A binder at this site has to satisfy the hydrogen-bonding groups along an exposed β-strand edge while covering a neighbouring surface of mixed nonpolar and charged residues. The target is a bacterial 3-hydroxyacyl-[acyl-carrier-protein] dehydratase, an enzyme of fatty acid synthesis. All structures and binding outcomes here are predicted, and none is measured.

Target sequence: MKLSFEDIKKIIPQRFPFIMIDKIIDIEPGKSATAIKNISGNDIFFLGHFPDKAVMPGAAIIEAMAQASIVLFATAKGDGNGKPQIYLFGSVKARFHHPVFPGDQLIIKVENVKSLPNGAYVSGEAFVDEKKVSEAELVFSVQNE

Starting binder, a 78-residue minibinder: GEPRWSRREVLRVLDFVDDLMREAHGIDPYELEMTPDDDNLARAVARVEGEPFLVIVYDPETGEFRVEFPDGRVEIVR

Computed backbone of the complex, before any changes:
């Protein structure tokens, strides 16, 4: 199953310049999703990062994984109630193996490792040219207030 | 209750750590683990090859970072 950029905007509230995924190229509902982010020299997160050499911040990669995870959670729930849930982090463990540069295509793979009553435990990986550039373990919780 | 941070708070810590690791110290690759500390503040540990390099505690109420460097020096940054 694939989702266009316009399909993603129906699921997550983030917009320019904070939306961090361009499309979903594969999704197994409740289990896993694969997203694409094309990295442009015009991406806002390069502002000040860094004057000598543009490097995609680790924070942007983690947010891309978070947005892909939220899309995954939404497809597992079916139609939903039309109101997006707010996801918080309980913990983040990440490894940044290689820098990501303008011109790269970031392939983001997220897997729902364990569903929790008010959250989820997600494993994420990011690739450029089939090389793993980052990986993370993310604990999400849903704000119920 | 359980420690919970908005994504904005987590991203602020990640940006700060990334700036210190890559720009200030020229370190790539590195590992990062972010969990609550005893006071439910955001505690981040940046590691190089499994060894702690920086310990950072972020207080979202004050916007301050407490940074412990490898030599044991502690600095407060805002």
């Amino acid at each position: 199953m694939k989702l266009s950029f316009e399909d993603i905007k129906k699921i997550i509230p983030q917009r320019f310049p904070f939306i961090m995924i361009d499309k979903i190229i594969d999704i197994e509902p409740g289990k896993s999703a694969t997203a694409i982010k094309n990295i442009s020299g015009n991406d806002i997160f390069f502002l000040g990062h860094f004057p000598d050499k543009a490097v995609m911040p680790g924070a942007a990669i983690i947010e891309a994984m978070a947005q892909a995870s939220i899309v995954l959670f939404a497809t597992a729930k079916g139609d939903g109630n039309g109101k997006p849930q707010i996801y918080l982090f309980g913990s983040v463990k990440a490894r940044f193996h290689h820098p990501v540069f303008p011109g790269d295509q970031l392939i983001i793979k997220v897997e729902n490792v364990k569903s929790l009553p008010n959250g989820a435990y997600v494993s994420g990986e990011a690739f450029v040219d089939e090389k793993k550039v980052s990986e993370a373990e993310l604990v999400f919780s849903v704000q119920n207030e | 209750g359980e420690p919970r941070w908005s994504r904005r708070e987590v991203l602020r810590v990640l940006d700060f750590v990334d700036d210190l690791m890559r720009e200030a110290h020229g370190i790539d690759p590195y590992e990062l683990e972010m969990t609550p500390d005893d006071d439910n503040l955001a505690r981040a540990v940046a590691r190089v090859e499994g060894e702690p390099f920086l310990v950072i505690v972020y207080d979202p109420e004050t916007g301050e970072f407490r940074v412990e460097f490898p030599d044991g020096r502690v600095e407060i940054v805002r």

The binder lays its first helix against the site and pairs its first strand with the target's. Each mutant is made from and compared with the reference, the best design up to that point.

## Mutant 1: Asp28, Glu31 and Glu33

The edits are aspartate 28 to glutamate, glutamate 31 to arginine and glutamate 33 to aspartate. Asp28 grazes the target around His97, Glu31 forms a salt bridge with target Arg95, and Glu33 lies against target Lys93. Predicted binding drops. No reliable pose emerges, but placing arginine opposite Arg95 plausibly turns attraction into repulsion.

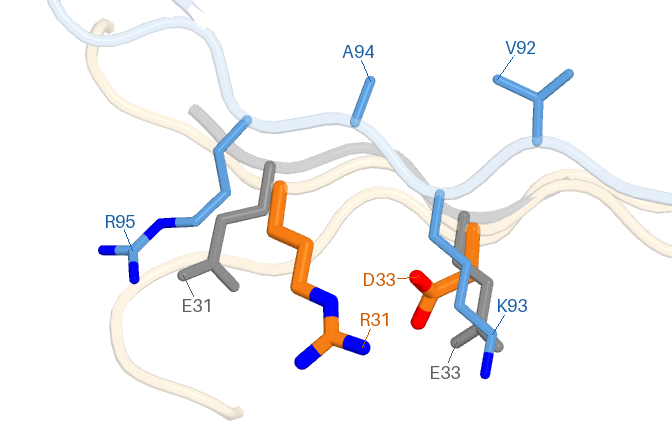
Glutamate 31 to arginine and glutamate 33 to aspartate near target Lys93 and Arg95, with old side chains gray, new ones orange and target residues blue. The close-ups each come from a single predicted structure, whose polar contacts are dashed; the description keeps to bonds found in a majority of the models.

## Mutant 2: Val10, Asp15 and Asp18

Valine 10 changes to isoleucine, aspartate 15 to glutamate and aspartate 18 to lysine. On the target, Val10 contacts Phe89, Asp15 brushes Pro57 and Ala59, and Asp18 hydrogen-bonds to His49. After these edits, the binder shows a large loss in predicted affinity. Its placement is uncertain. The charge reversal at 18 is a likely suspect, though it is not tested alone.

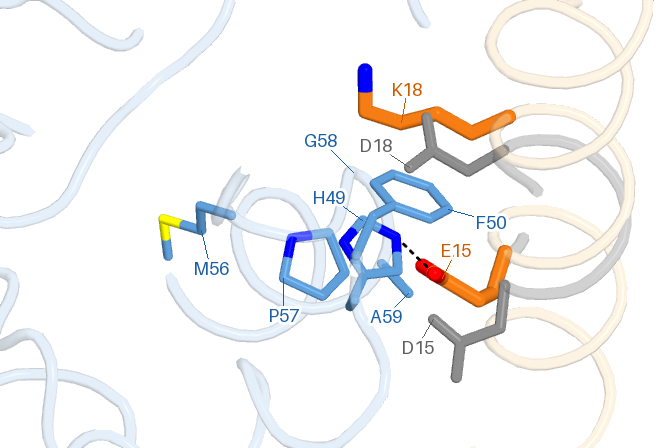
Aspartate 18 to lysine and aspartate 15 to glutamate, with target His49, Pro57 and Ala59.

## Mutant 3: Tyr30

The edit is tyrosine 30 to glutamate. Tyr30 meets target Phe96 through both its backbone and its ring. Carrying glutamate, the binder is expected to bind much like the reference. The backbone hydrogen bond survives and binder Leu32 now contacts Phe96, which may compensate for the missing ring.

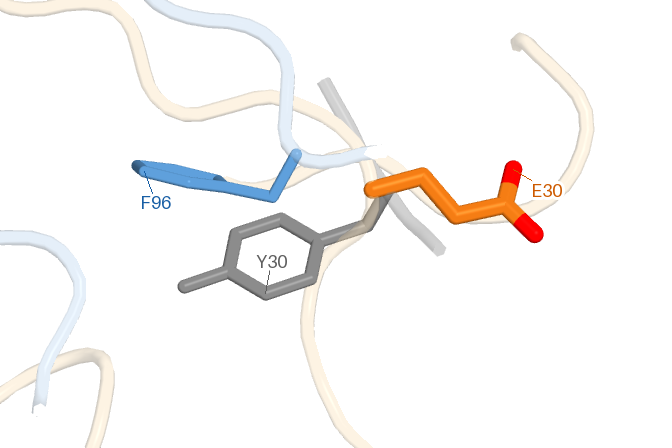
Tyrosine 30 to glutamate beside target Phe96.

## Mutant 4: Ser6

Serine 6, a loop residue that skims target Leu88, changes to proline. The binder ends up binding about as well as before in the model. Pro6 is equally peripheral, which probably explains the tolerance, although binder Arg7 gains a hydrogen bond to the backbone of target Tyr87.

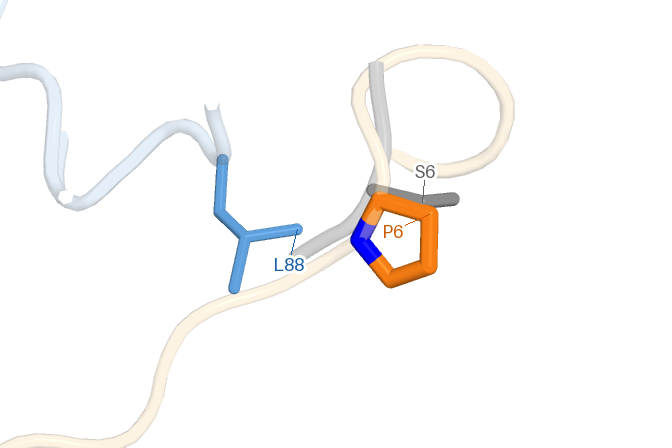
Serine 6 to proline beside target Leu88.

## Mutant 5: Pro3, Asp15 and Met34

The edits are proline 3 to threonine, aspartate 15 to alanine and methionine 34 to leucine. Pro3 lightly touches target Gly90, Asp15 is similarly marginal, and Met34 pairs with target Val92. For this mutant, predicted binding is essentially unchanged. Thr3 and Ala15 remain at the margins, and Leu34 keeps the pairing, as suits a bond made by the backbone.

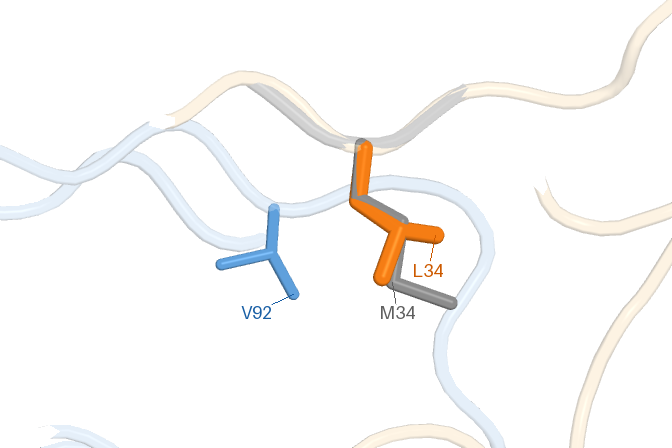
Methionine 34 to leucine opposite target Val92.

## Mutant 6: Glu23 and Met34

Glutamate 23, which rests against target Phe50, changes to histidine, and methionine 34, paired with target Val92, changes to leucine. Binding rises, according to the model, and this mutant becomes the reference. Both contacts persist, while binder Asp19 reaches Phe50 and Arg7 bonds to the backbone of target Tyr87. Histidine may suit an aromatic neighbour better than a carboxylate does. Leu34 brings no evident gain in mutant 5, which points toward His23 without isolating it.

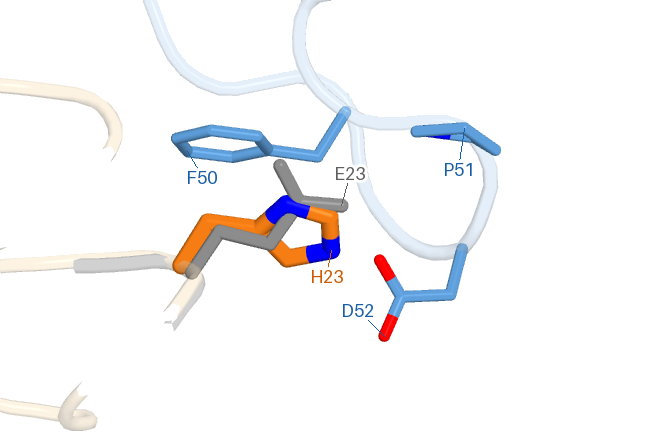
Glutamate 23 to histidine near target Phe50, Pro51 and Asp52.

## Mutant 7: Asp19 and Leu20

The edits are aspartate 19 to arginine and leucine 20 to isoleucine. Asp19 contacts target Phe50, whereas Leu20 has no lasting target contact. The binder shows a gain in computed affinity, and both edits are carried forward. Arg19 hydrogen-bonds to the backbone of target Gly48 and lies along His49 and Phe50. Its length and donor groups offer the likelier explanation, since Ile20 stays off the interface.

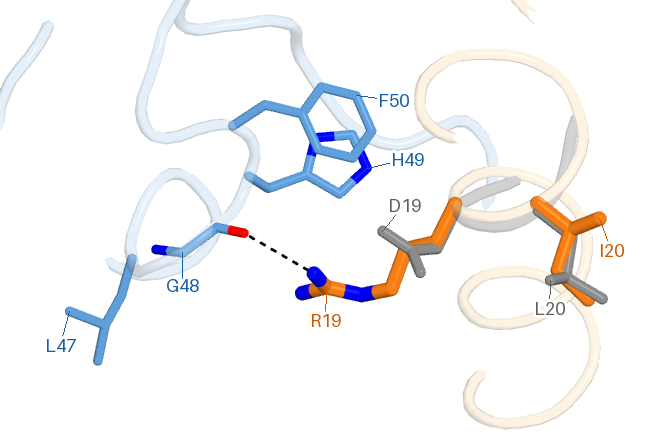
Aspartate 19 to arginine and leucine 20 to isoleucine, with target Gly48, His49 and Phe50.

## Mutant 8: Val10 and Leu32

Valine 10, against target Phe89, changes to phenylalanine, and leucine 32, paired with target Ala94, changes to methionine. Carrying these edits, the binder is predicted to bind worse than the reference. Phe10 extends to target Ser91 and Val92, and Met32 keeps the pairing, but binder Arg22 loses a hydrogen bond to the backbone of target Met56. The larger ring may displace the helix, although methionine could also be responsible.

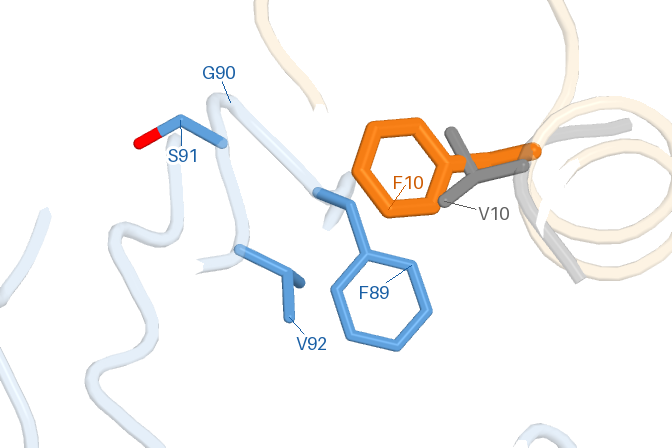
Valine 10 to phenylalanine beside target Phe89, Ser91 and Val92.

## Mutant 9: Leu14 and Pro36

The edits are leucine 14 to histidine and proline 36 to valine. Leu14 sits against target Ala59 and Ile62, and Pro36 grazes target Gly90. The binder ends up binding far worse in the prediction. Val36 remains marginal. His14 contacts target Gly58, Ala59 and Phe96 and bonds to the Ala59 backbone, but leaves Ile62. Burying a polar ring in this nonpolar patch probably costs more than the hydrogen bond returns.

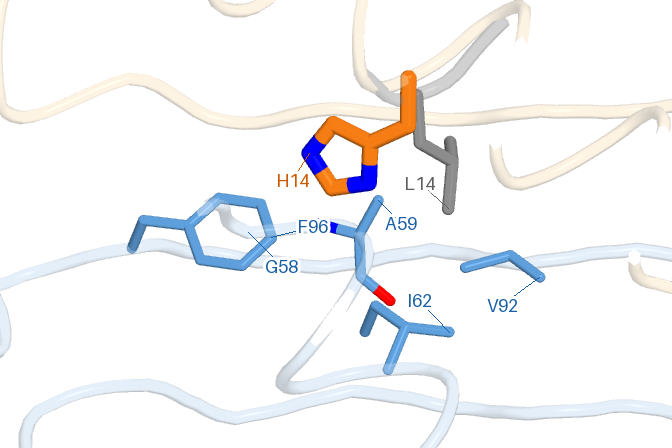
Leucine 14 to histidine among target Gly58, Ala59, Ile62 and Phe96.

## Mutant 10: Val10 and Asp28

Valine 10, next to target Phe89, changes to tryptophan, and aspartate 28, skirting target residues 96 to 99, changes to histidine. Modelled binding deteriorates sharply. His28 meets target His98 and Pro99. Trp10 hydrogen-bonds to the Phe89 backbone, while binder Trp5 loses its own bond there and Asp18 loses its bond to target His49. Crowding at position 10 would fit both this result and mutant 8, though neither isolates it.

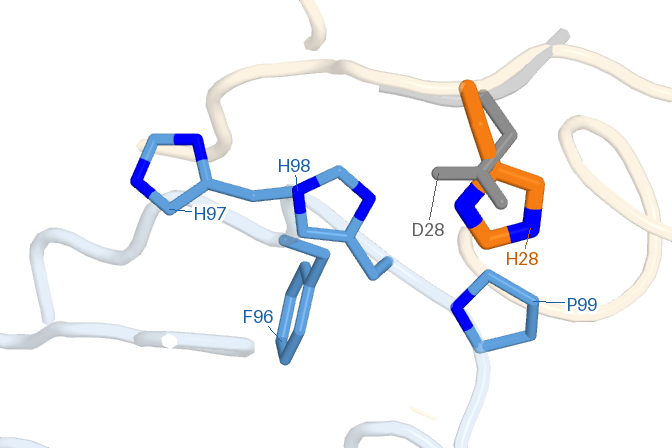
Aspartate 28 to histidine near target His98 and Pro99.

## Mutant 11: Leu32

The edit is leucine 32 to asparagine, in the strand opposite target Ala94. Predicted binding falls. Asn32 keeps the backbone pairing, but contacts shift elsewhere, with binder Trp5 and Leu11 losing interactions with target Phe89 and Arg7 losing its bond to Tyr87. Leucine may help seat the strand and helix together, a role that a short polar side chain would fill poorly.

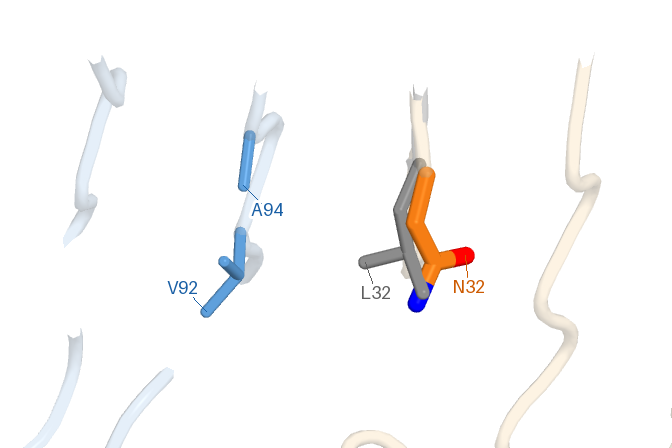
Leucine 32 to asparagine near target Val92 and Ala94.

## Mutant 12: Glu2 and Asp15

Glutamate 2 changes to tyrosine and aspartate 15 to glycine. Glu2 has no stable target contact, and Asp15 brushes target His49, Pro57 and Ala59. The binder shows a loss in expected affinity. Tyr2 reaches target Gly90, but binder Trp5 and Leu11 lose interactions with target Phe89, and Arg19 leaves His49. Glycine may loosen the helix, which would fit the apparent tolerance of helix-favoring alanine in mutant 5.

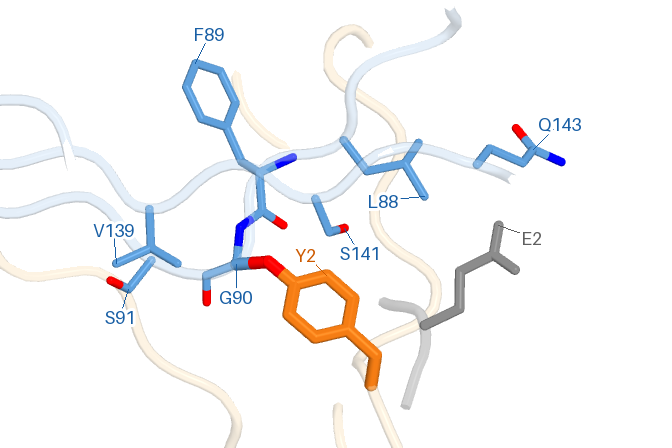
Glutamate 2 to tyrosine near target Leu88, Gly90 and Ser141.

## Mutant 13: Arg4, Pro29 and Pro36

The edits are arginine 4 to phenylalanine, proline 29 to aspartate and proline 36 to alanine. In the reference, Arg4 has no persistent target contact, Pro29 leans on target His97, and Pro36 skims target Gly90. Carrying these edits, the binder is predicted to bind better and becomes the reference. Phe4 covers target Leu88, Phe89, Gly90 and Ser141, Asp29 forms a salt bridge with target Arg95, and Ala36 lies clear. Binder Trp5 also regains backbone pairing with Phe89. Both nonpolar burial and charge pairing plausibly contribute, but their shares cannot be separated.

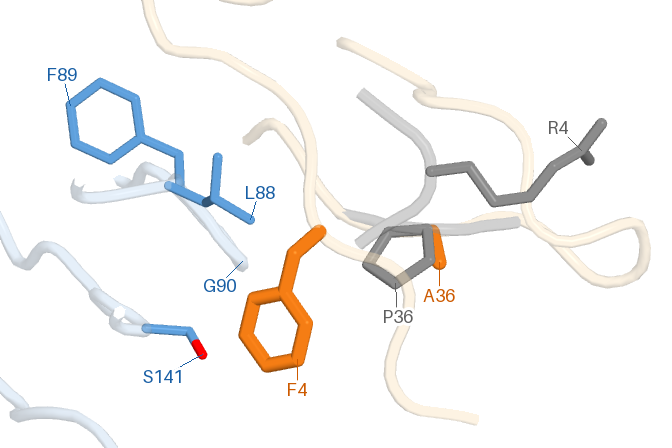
Arginine 4 to phenylalanine and proline 36 to alanine near target Leu88, Gly90 and Ser141, with the old binder laid onto the new pose.

## Mutant 14: Leu14

Leucine 14, against target Ala59 and Ile62, changes to isoleucine. The binder ends up binding better in the model, and the edit is kept. Ile14 retains both partners, while binder Leu11 gains target Ile62 and Phe4 gains target Val139. The differently branched, still nonpolar side chain probably lets the helix settle more closely. The predicted gain comes despite the loss of Asp18's hydrogen bond to target His49.

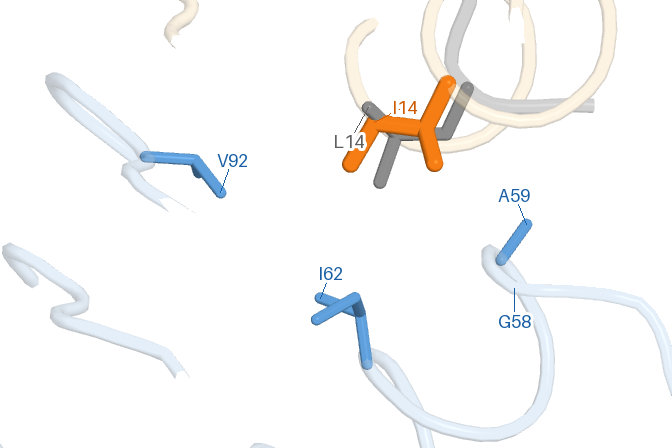
Leucine 14 to isoleucine beside target Ala59 and Ile62.

## Mutant 15: Pro3 and Thr35

The edits are proline 3 to alanine and threonine 35 to valine. These residues make only glancing contact with target Gly90 and Ser91, respectively. For this mutant, computed binding deteriorates. The new side chains remain peripheral, but binder Phe4 loses target Val139 and Trp5 loses its contact with Gly90. The N-terminal loop appears to shift, for reasons the contacts do not reveal.

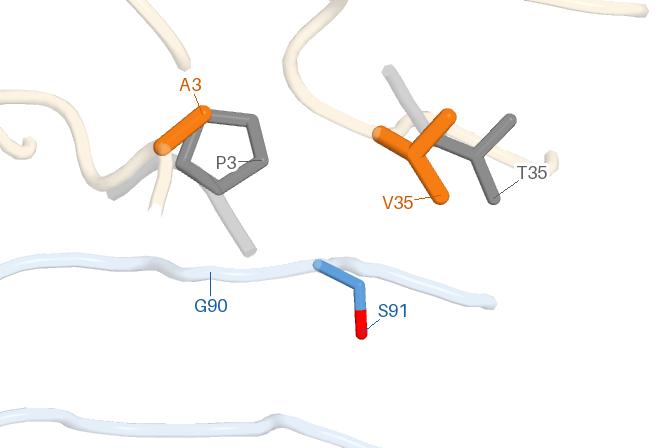
Proline 3 to alanine and threonine 35 to valine near target Gly90 and Ser91.

## Mutant 16: Arg7 and Leu32

Arginine 7 changes to asparagine and leucine 32 to aspartate. On the target, Arg7 forms a salt bridge with Glu63, bonds to the Tyr87 backbone and contacts Phe89, while Leu32 pairs with Ala94. Predicted binding drops steeply, and the model cannot place the binder with confidence. Asparagine lacks arginine's charge and reach, and aspartate probably aggravates the polarity problem suggested by mutant 11.

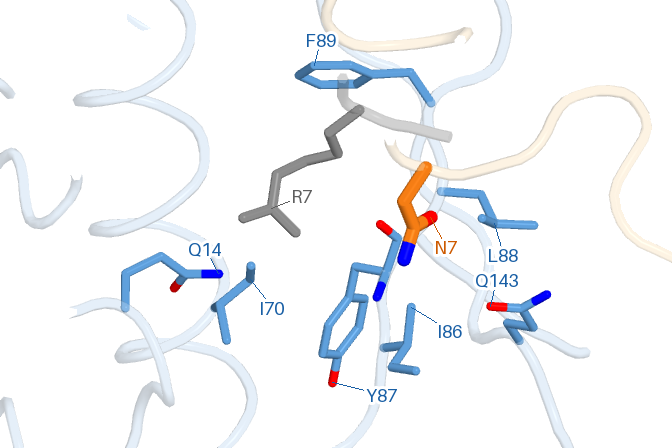
Arginine 7 to asparagine near target Tyr87, Leu88 and Phe89, with the mutant laid onto the earlier design's pose.

## What the site favors

The best design is mutant 14, which has a confidently modelled interface and is predicted to bind far better than the start. It carries Phe4, Ile14, Arg19, Ile20, His23, Asp29, Leu34 and Ala36 as new residues.

Final sequence: GEPFWSRREVLRVIDFVDRIMRHAHGIDDYELELTADDDNLARAVARVEGEPFLVIVYDPETGEFRVEFPDGRVEIVR

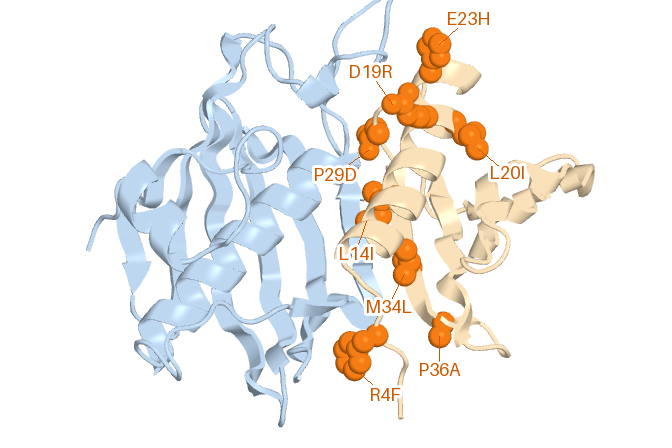
The final complex, with the target pale blue, the binder pale orange and side chains that differ from the start as orange spheres.

The predictions favor backbone pairing of binder residues 5, 30, 32 and 34 with target Phe89, Phe96, Ala94 and Val92. Side chains at 30 and 34 appear to have some latitude, whereas 32 prefers leucine to the polar replacements tried. Nonpolar contact comes from an aromatic residue at 4, a compact valine at 10, and aliphatic residues at 11 and 14 over target Ala59 and Ile62, with isoleucine preferred at 14.

Around this core, the favored design places arginine at 7 against target Glu63, an acid at 29 against target Arg95, and aspartate at 18 by the backbone of target Gly58. Binder Arg19, Arg22 and His23 gather around target Phe50. Although mostly drawn from combined edits, the predictions argue against bulky rings at 10, polar residues at 14 or 32, glycine at 15, a short neutral residue at 7, and positive charge at 18 or opposite target Arg95.